Substitutions in an antibody Fv modelled against RaiA

The starting design is an antibody Fv that sits across a loop and the neighbouring strands of RaiA, a ribosome-associated translation inhibitor from Cytophagales.

Target sequence: MQVIIKSVHFTAGSDLEKYATEKIERLKKFNDQIIRAHVTLSLESGSSPEKRSCEVLLSIPGEDPYLKKTASSFEEAINQAADALEKVLRRMKPR

Starting design: VH: QVQLVQSGAEVKKPGASVKVSCKASGYGLDKRRQHWVRQAPGQGLEWMGRIPPFPNEAKYAPRLQDRVTMTRDTSTSTVYMELSSLRSEDTAVYYCASYLQDGAYWGQGTTVTVSS VL: DVVMTQSPLSLPVTLGQPASISCKSSQSPLNSNSSTYLNWFQQRPGQSPRRLIYQVSRRSPGVPDRFSGSGSGTDFTLKISRVEAEDVGVYYCLQLSYNLSLFGQGTRLEIK

The predicted pose of the binder on its target:
Amino acid sequence: MQVIIKSVHFTAGSDLEKYATEKIERLKKFNDQIIRAHVTLSLESGSSPEKRSCEVLLSIPGEDPYLKKTASSFEEAINQAADALEKVLRRMKPR
Amino acid sequence: QVQLVQSGAEVKKPGASVKVSCKASGYGLDKRRQHWVRQAPGQGLEWMGRIPPFPNEAKYAPRLQDRVTMTRDTSTSTVYMELSSLRSEDTAVYYCASYLQDGAYWGQGTTVTVSS
Amino acid sequence: DVVMTQSPLSLPVTLGQPASISCKSSQSPLNSNSSTYLNWFQQRPGQSPRRLIYQVSRRSPGVPDRFSGSGSGTDFTLKISRVEAEDVGVYYCLQLSYNLSLFGQGTRLEIK
Repeated sequence: MQVIIKSVHFTAGSDLEKYATEKIERLKKFNDQIIRAHVTLSLESGSSPEKRSCEVLLSIPGEDPYLKKTASSFEEAINQAADALEKVLRRMKPR
Repeated sequence: QVQLVQSGAEVKKPGASVKVSCKASGYGLDKRRQHWVRQAPGQGLEWMGRIPPFPNEAKYAPRLQDRVTMTRDTSTSTVYMELSSLRSEDTAVYYCASYLQDGAYWGQGTTVTVSS
Repeated sequence: DVVMTQSPLSLPVTLGQPASISCKSSQSPLNSNSSTYLNWFQQRPGQSPRRLIYQVSRRSPGVPDRFSGSGSGTDFTLKISRVEAEDVGVYYCLQLSYNLSLFGQGTRLEIK
């Protein structure tokens, strides 16, 4: 699984990119057909308090799971996105 | 209720371009990939390409990739397919479609006729 | 590239009798423990296609239970237990890939 990270309105440090990559890569445990994850980390200025968001689009042959989480830190937004995507992936499994 | 409503029939001359629109209601274009599929008279379905929710990830059938462009306008909930350098063999019904596990939806089709 | 091959291409059937359509992929799925995104579509004369089956064997809402799908690996089958007049049309298998959507050539079902 390839993880592509984009930063909007800020420059992500290597530690943050590593954190995001490692958290999102764990999603492969729930679906081994994930080819790519597009992760967009955004600093949403102009709101009070200033918010940080994590958008994730997964590329799977028959599905494009997508969601956005907003939190006071990027790590928290990433965790919320990964947790939510895990639930989505579990519901997609065939019985 | 999901609907895909396409623009009306077109008659074009060889060498021209055609742009077909498909308006989606009942889901967001930022949430589902969209496909274009055509069917020449008496022939099977031919996949032309798809445009995913994220920009710059459109993929086209190799046979058409130099002539086809697919775009999206989320503000009007509309996807477009443009086919350039038309030939008589491009005469077909053109469908927009979205087919994922949670639902499969097709537009009504747009007849494009290429004749001199 | 992956090719989906249907057989037969023409299928005349007597009303009330069973029908069976084969779809074969030229390549195996990427992973044997993964979901198989194999669909079956029906196109009635003059209409847009509609989905009958998704994920090999799951019926779409509103599809009669006389339609069933099965298969694994590279070999898939659509069955109609008792053919009715409204079943006339062309049937397509479709294998979903992230990059491509791979249609079979179609099977024309007709009443004898």

H: and L: mark the binder's heavy and light chains, and unprefixed residues belong to the target. Numbering is sequential along each chain. All structures and outcomes are computed, with a prediction rather than an assay deciding each ranking.

Around the target loop from Ile60 to Asp64 stand H:Arg33, H:Leu100, H:Gln101, L:Tyr37 and L:Leu96. CDR-H2 lies against the strand residues Arg36, His38, Leu57 and Tyr66, while CDR-L1 reaches Asp32 and Gln33. Each mutant is made from, and compared with, the best design so far, called the parent.

What does H:R33H do in CDR-H1?

Result: The predicted effect is strongly negative. In the parent, H:Arg33 forms a salt bridge with Asp64 and hydrogen bonds to the backbone of Ile60, Pro61 and Glu63. The mutant cannot be placed reliably on the target. Histidine, shorter and mostly uncharged, probably cannot supply the same network.

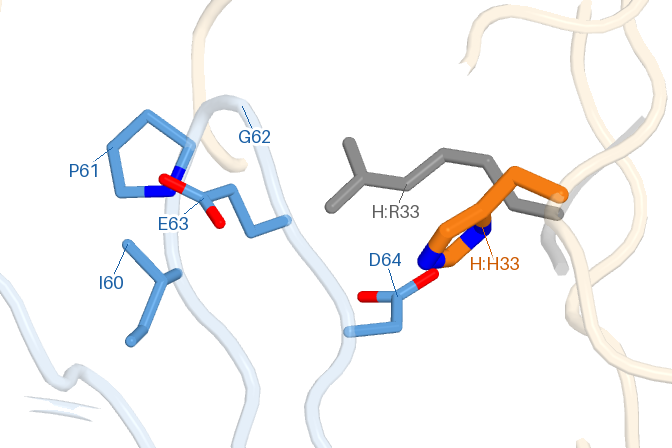
H:R33H laid onto the parent's pose, with the old side chain gray, the new one orange and target residues Ile60 to Asp64 blue. Throughout, dashed lines are the polar contacts of just the one model drawn; the text counts only contacts that most of the models share.

How do L:L96D and L:S97N fare together in CDR-L3?

Result: The mutant ranks worse. L:Leu96 rests against Gly62 in the parent and L:Ser97 grazes Pro61, but the mutant's position is uncertain. Pressing a carboxylate against glycine, near an acidic stretch, may be costly, although neither substitution is tested alone.

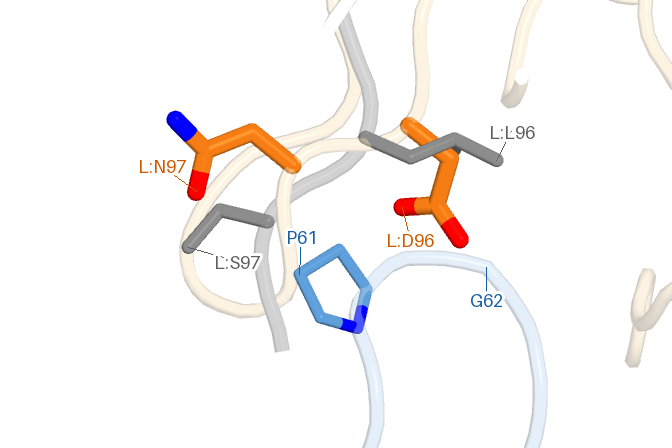
L:L96D and L:S97N beside Pro61 and Gly62.

What follows from L:Y37D in CDR-L1?

Result: It ranks far worse. The parent's tyrosine lies along Ile60 to Glu63 and hydrogen bonds to Glu63. With aspartate, no dependable arrangement emerges. Likely reasons are the loss of the broad ring and the arrival of a negative charge near Glu63.

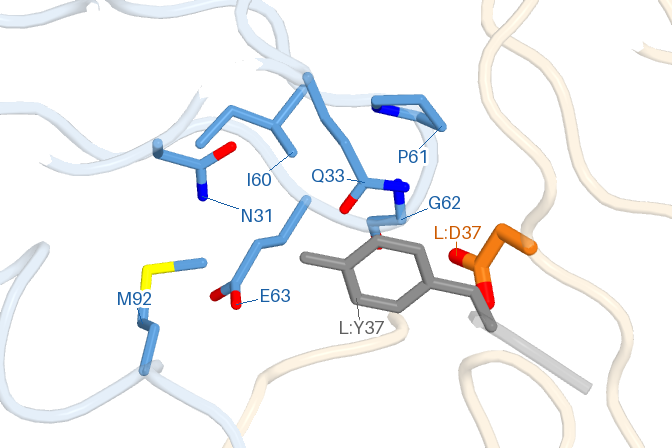
L:Y37D with Asn31, Gln33, Ile60 to Glu63 and Met92.

What happens when H:F54I is paired with L:S34K?

Result: The ranking is about the same, and the parent is kept. H:Ile54 retains the phenylalanine's contacts with His38 and Leu57 but loses Tyr66. L:Lys34 forms a salt bridge with Asp32, replacing serine's hydrogen bond there and its contact with Gln33. H:Arg33 also gains a backbone hydrogen bond to Asp64. Gains and losses may cancel, or each may matter little.

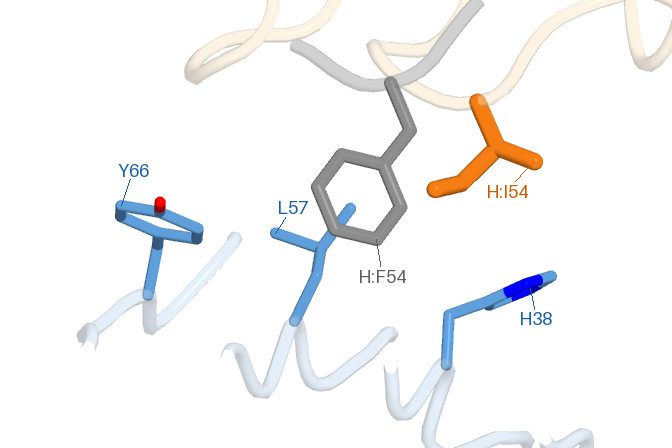
H:F54I beside His38, Leu57 and Tyr66.

How does L:R58L in CDR-L2 compare?

Result: The predicted effect is negative. L:Arg58 only brushes Lys93, Pro94 and Arg95 at the target's C-terminus, yet the leucine mutant has no reliable placement. Such faint contacts do not explain the decline.

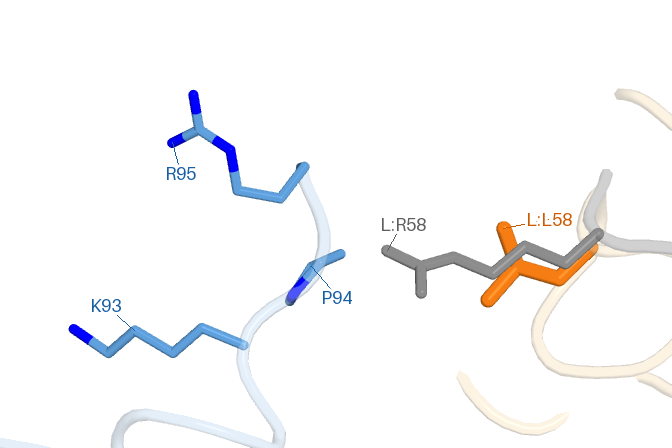
L:R58L laid onto the parent's pose, near Lys93, Pro94 and Arg95.

What is the effect of L:N33R in CDR-L1?

Result: The predicted effect is neutral, so the parent stays. Asparagine skims Asp32, whereas arginine skims Pro94. Neither engages the target closely, which suggests a tolerant position at the rim.

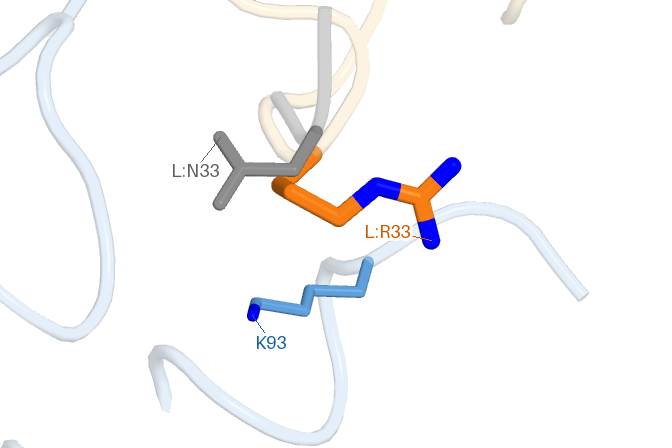
L:N33R near Lys93, with the parent laid onto the mutant's pose.

Where does L:S34T rank?

Result: It comes out about level with the parent and is not kept. Threonine still touches Gln33 but lacks serine's hydrogen bond to Asp32, and the backbone hydrogen bond from L:Ser35 to Gln33 also goes. These bonds seem to contribute little, perhaps because water can replace them.

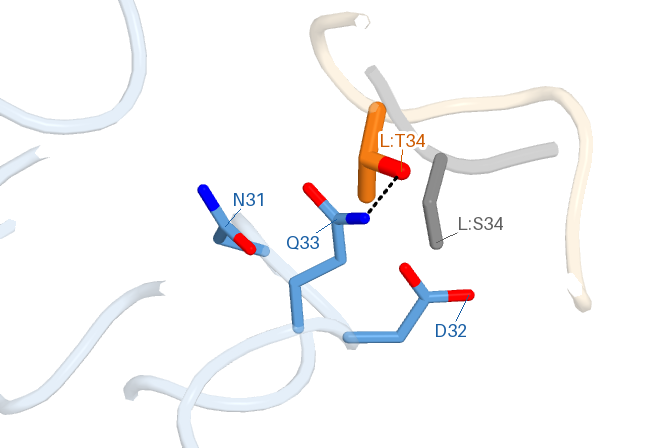
L:S34T beside Asn31, Asp32 and Gln33.

What do H:F54I and L:Y37E do in combination?

Result: Together they rank worse. In the parent, H:Phe54 covers His38, Leu57 and Tyr66 while L:Tyr37 lines the loop, and the mutant's contacts are too uncertain to describe. H:F54I is tolerated in the earlier pairing, so suspicion falls on glutamate, which like aspartate removes the ring and brings an acid near Glu63. This pair cannot prove that.

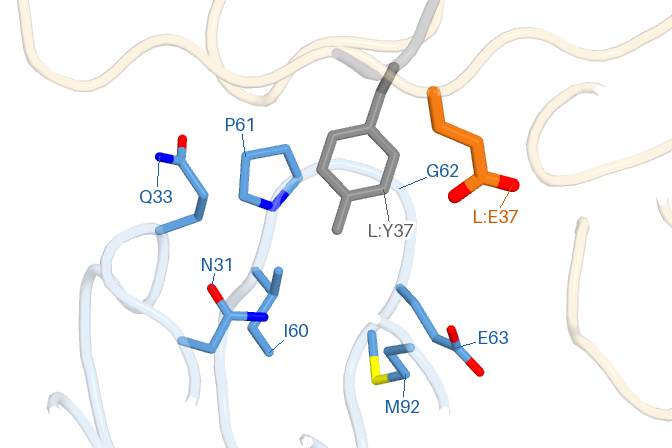
L:Y37E with Asn31, Gln33, Ile60 to Glu63 and Met92.

What comes of H:P55I in CDR-H2?

Result: The mutant ranks better and becomes the parent. Proline makes no consistent contact with the target, whereas isoleucine settles against His38. H:Phe54 gives up its own contact with His38, and H:Arg33 loses its hydrogen bond to the Glu63 backbone. Nonpolar cover for the histidine ring plausibly outweighs these losses, and removing proline may also let CDR-H2 adjust.

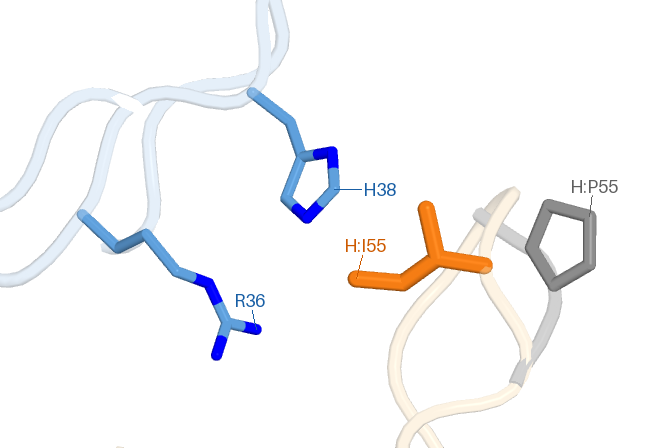
H:P55I beside Arg36 and His38.

How does this parent respond to H:R33S with L:S35D?

Result: The predicted effect is large and negative, and the mutant's placement is unreliable. The parent's H:Arg33 bonds to the backbone of Ile60 and Pro61 and pairs with Asp64. L:Ser35 hydrogen bonds through its backbone to Gln33 and also bonds to the Met92 backbone. Given the outcome of H:R33H, losing arginine is probably enough, though the aspartate may add to the cost.

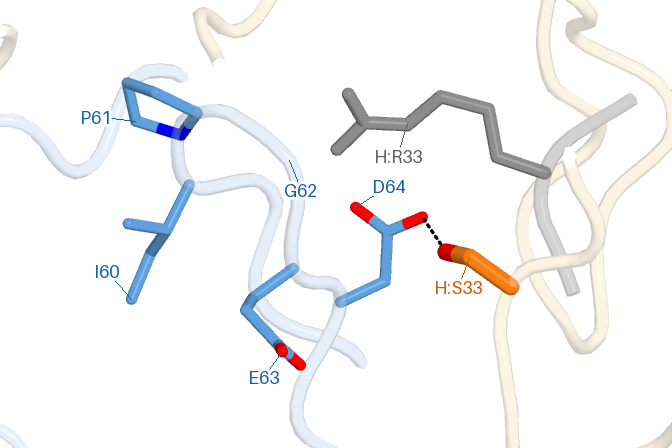
H:R33S with the loop from Ile60 to Asp64.

What about H:R33F?

Result: This mutant ranks far worse, with no trustworthy model of the complex. Phenylalanine has bulk, but its ring can neither donate hydrogen bonds to Ile60 and Pro61 nor form the salt bridge with Asp64. Histidine, serine and phenylalanine together suggest that the site needs arginine's combination of reach, charge and donor groups.

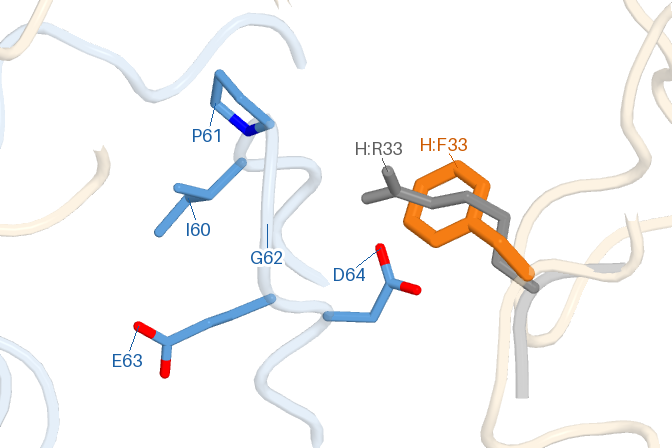
H:R33F laid onto the parent's pose, with Ile60 to Asp64.

What do H:P52F in CDR-H2 and H:Y99F in CDR-H3 do together?

Result: The predicted effect is positive, and both are carried forward. Where proline only grazes Arg36, H:Phe52 lies against Leu57 and Asp64. H:Phe99 just reaches Gly62, whereas the tyrosine has no stable contact. The binder also shifts: relative to the parent, H:Lys31 gains contact with Tyr66, and H:Arg32 with Asp64 and Tyr66. Meanwhile H:Pro53 leaves Leu57, H:Leu100 leaves Gly62, and the backbones of H:Gln101 and Gly62 no longer hydrogen bond. New packing on the strands is a plausible cause, but the credit cannot be assigned to either substitution.

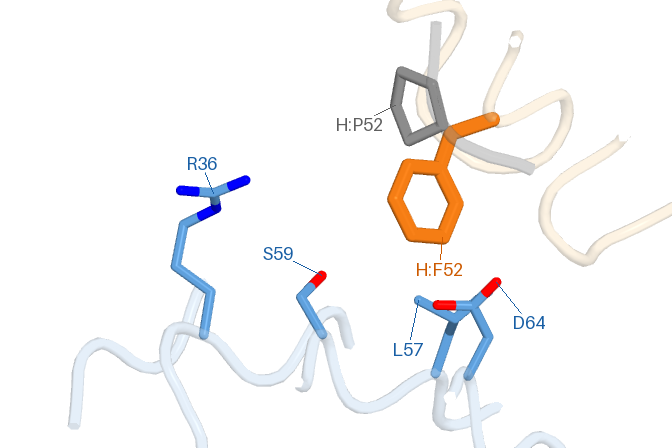
H:P52F with Arg36, Leu57, Ser59 and Asp64.

How does the pair H:A58T and L:P29L fare?

Result: It ranks worse. Neither position holds a lasting contact with the target before or after substitution, so the contacts offer no explanation. An indirect effect on the shape of CDR-H2 or CDR-L1 is possible.

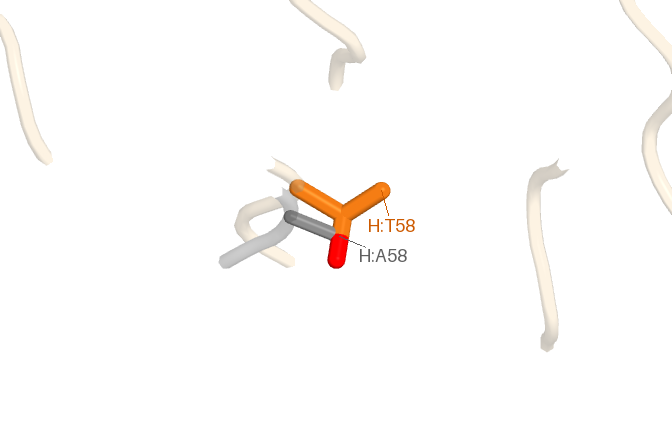
H:A58T, with no target residue near enough to draw.

What does H:Q101F do in CDR-H3?

Result: It ranks better and takes over as parent. Glutamine touches Met92 and hydrogen bonds to the Arg91 backbone. Phenylalanine gives up that bond, keeps the position's backbone hydrogen bond to Glu63, and lies against both Glu63 and Met92. H:Arg33 regains its bond to the Glu63 backbone while losing its packing against Asp64. The ring probably suits the nonpolar surface offered by methionine and the stem of glutamate.

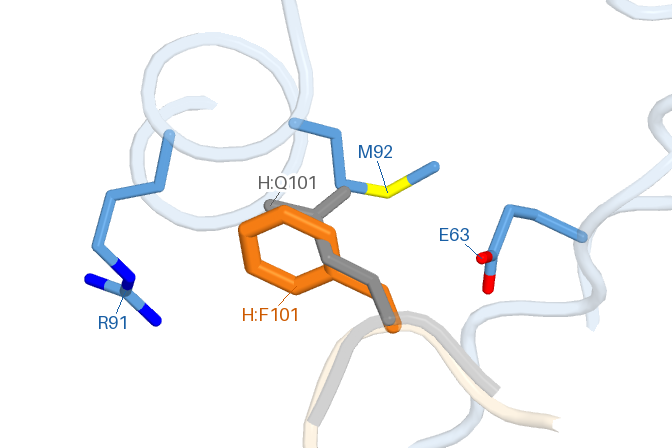
H:Q101F with Glu63, Arg91 and Met92.

What happens with H:F52V?

Result: The predicted effect is positive, and valine is carried forward. It touches Leu57 and Asp64, as phenylalanine does. Nearby, H:Arg32 gains a salt bridge with Glu63, and H:Arg33 packs against Glu63 and Asp64, though its bond to the Glu63 backbone goes, as does the packing of L:Tyr37 against Glu63. The smaller side chain may cover the same patch while letting CDR-H1 fit the acidic loop more closely.

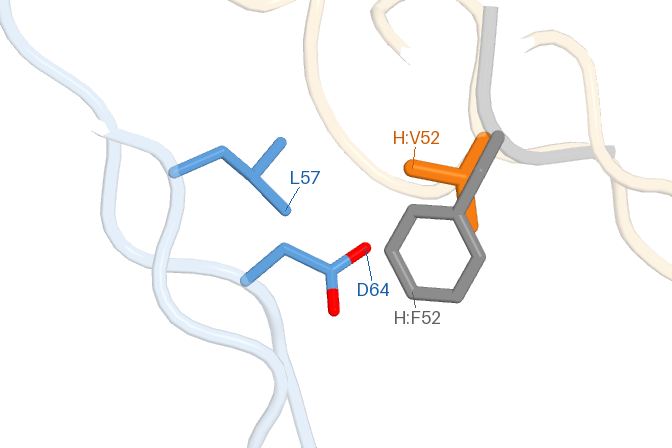
H:F52V beside Leu57 and Asp64.

How does H:L100Y in CDR-H3 compare?

Result: The ranking hardly moves, and leucine stays. Tyrosine rests against Glu63, which leucine scarcely reaches, but the salt bridge from H:Arg32 to Glu63 is lost. A close approach of like charges between L:Arg58 and Arg95 also disappears. These changes may offset one another.

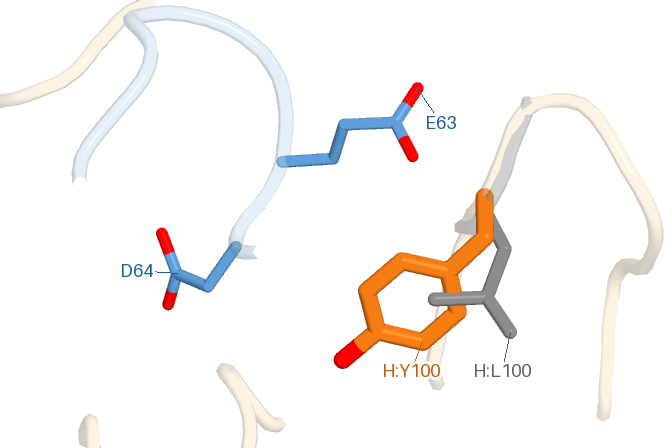
H:L100Y beside Glu63 and Asp64.

What is the effect of L:Y37F?

Result: The predicted effect is neutral, and the parent is retained. Phenylalanine keeps the packing against Gln33, Ile60, Pro61 and Gly62 but loses tyrosine's hydrogen bond to Gln33. Here too, L:Arg58 is no longer close to Arg95. Set beside the acidic substitutions at this position, the outcome suggests that an uncharged ring matters more than the hydroxyl.

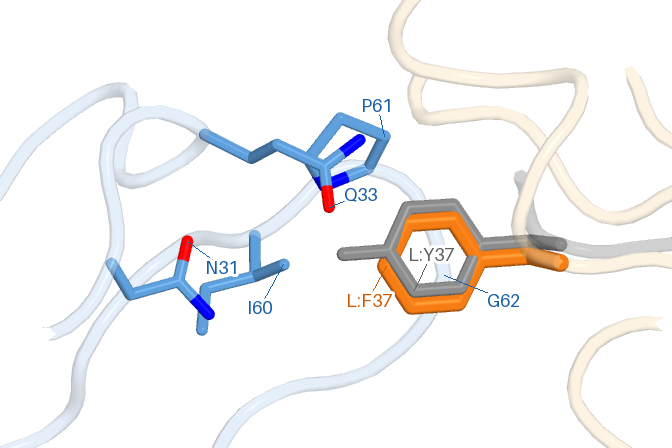
L:Y37F with Asn31, Gln33 and Ile60 to Gly62.

The best design overall is the parent produced by H:F52V. It differs from the start by H:P52V, H:P55I, H:Y99F and H:Q101F, ranks far better, and has a confidently predicted interface.

Final design: VH: QVQLVQSGAEVKKPGASVKVSCKASGYGLDKRRQHWVRQAPGQGLEWMGRIVPFINEAKYAPRLQDRVTMTRDTSTSTVYMELSSLRSEDTAVYYCASFLFDGAYWGQGTTVTVSS VL: DVVMTQSPLSLPVTLGQPASISCKSSQSPLNSNSSTYLNWFQQRPGQSPRRLIYQVSRRSPGVPDRFSGSGSGTDFTLKISRVEAEDVGVYYCLQLSYNLSLFGQGTRLEIK

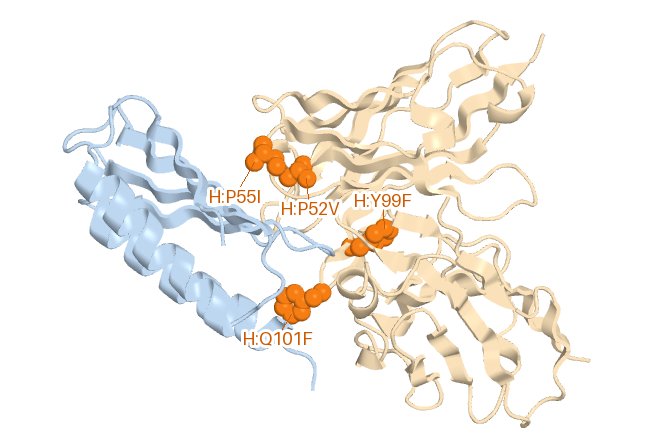
The whole final complex, with the target pale blue, the binder pale orange and side chains that differ from the start as orange spheres.

The predictions favor a binder that holds the Ile60 to Asp64 loop with both charge and shape. H:Arg33 bonds to the loop's backbone and pairs with Asp64, while H:Arg32 pairs with Glu63. An aromatic ring at L:37, either tyrosine or phenylalanine, lines Ile60 to Gly62, and L:Leu96 also meets Gly62.

Around the loop, they favor nonpolar side chains: valine over phenylalanine at H:52 against Leu57, isoleucine at H:55 against His38, and phenylalanine at H:101, which in the final model reaches the helix at Val88, Arg91 and Met92. L:Arg58, which ends up hydrogen bonded to the backbone of Met92 and Lys93, is preferred to leucine. The substitutions tried at L:33, L:34 and H:100 make little difference. The predictions argue most strongly against replacing H:Arg33 or putting an acid at L:37, and, less certainly, against an acid at L:96.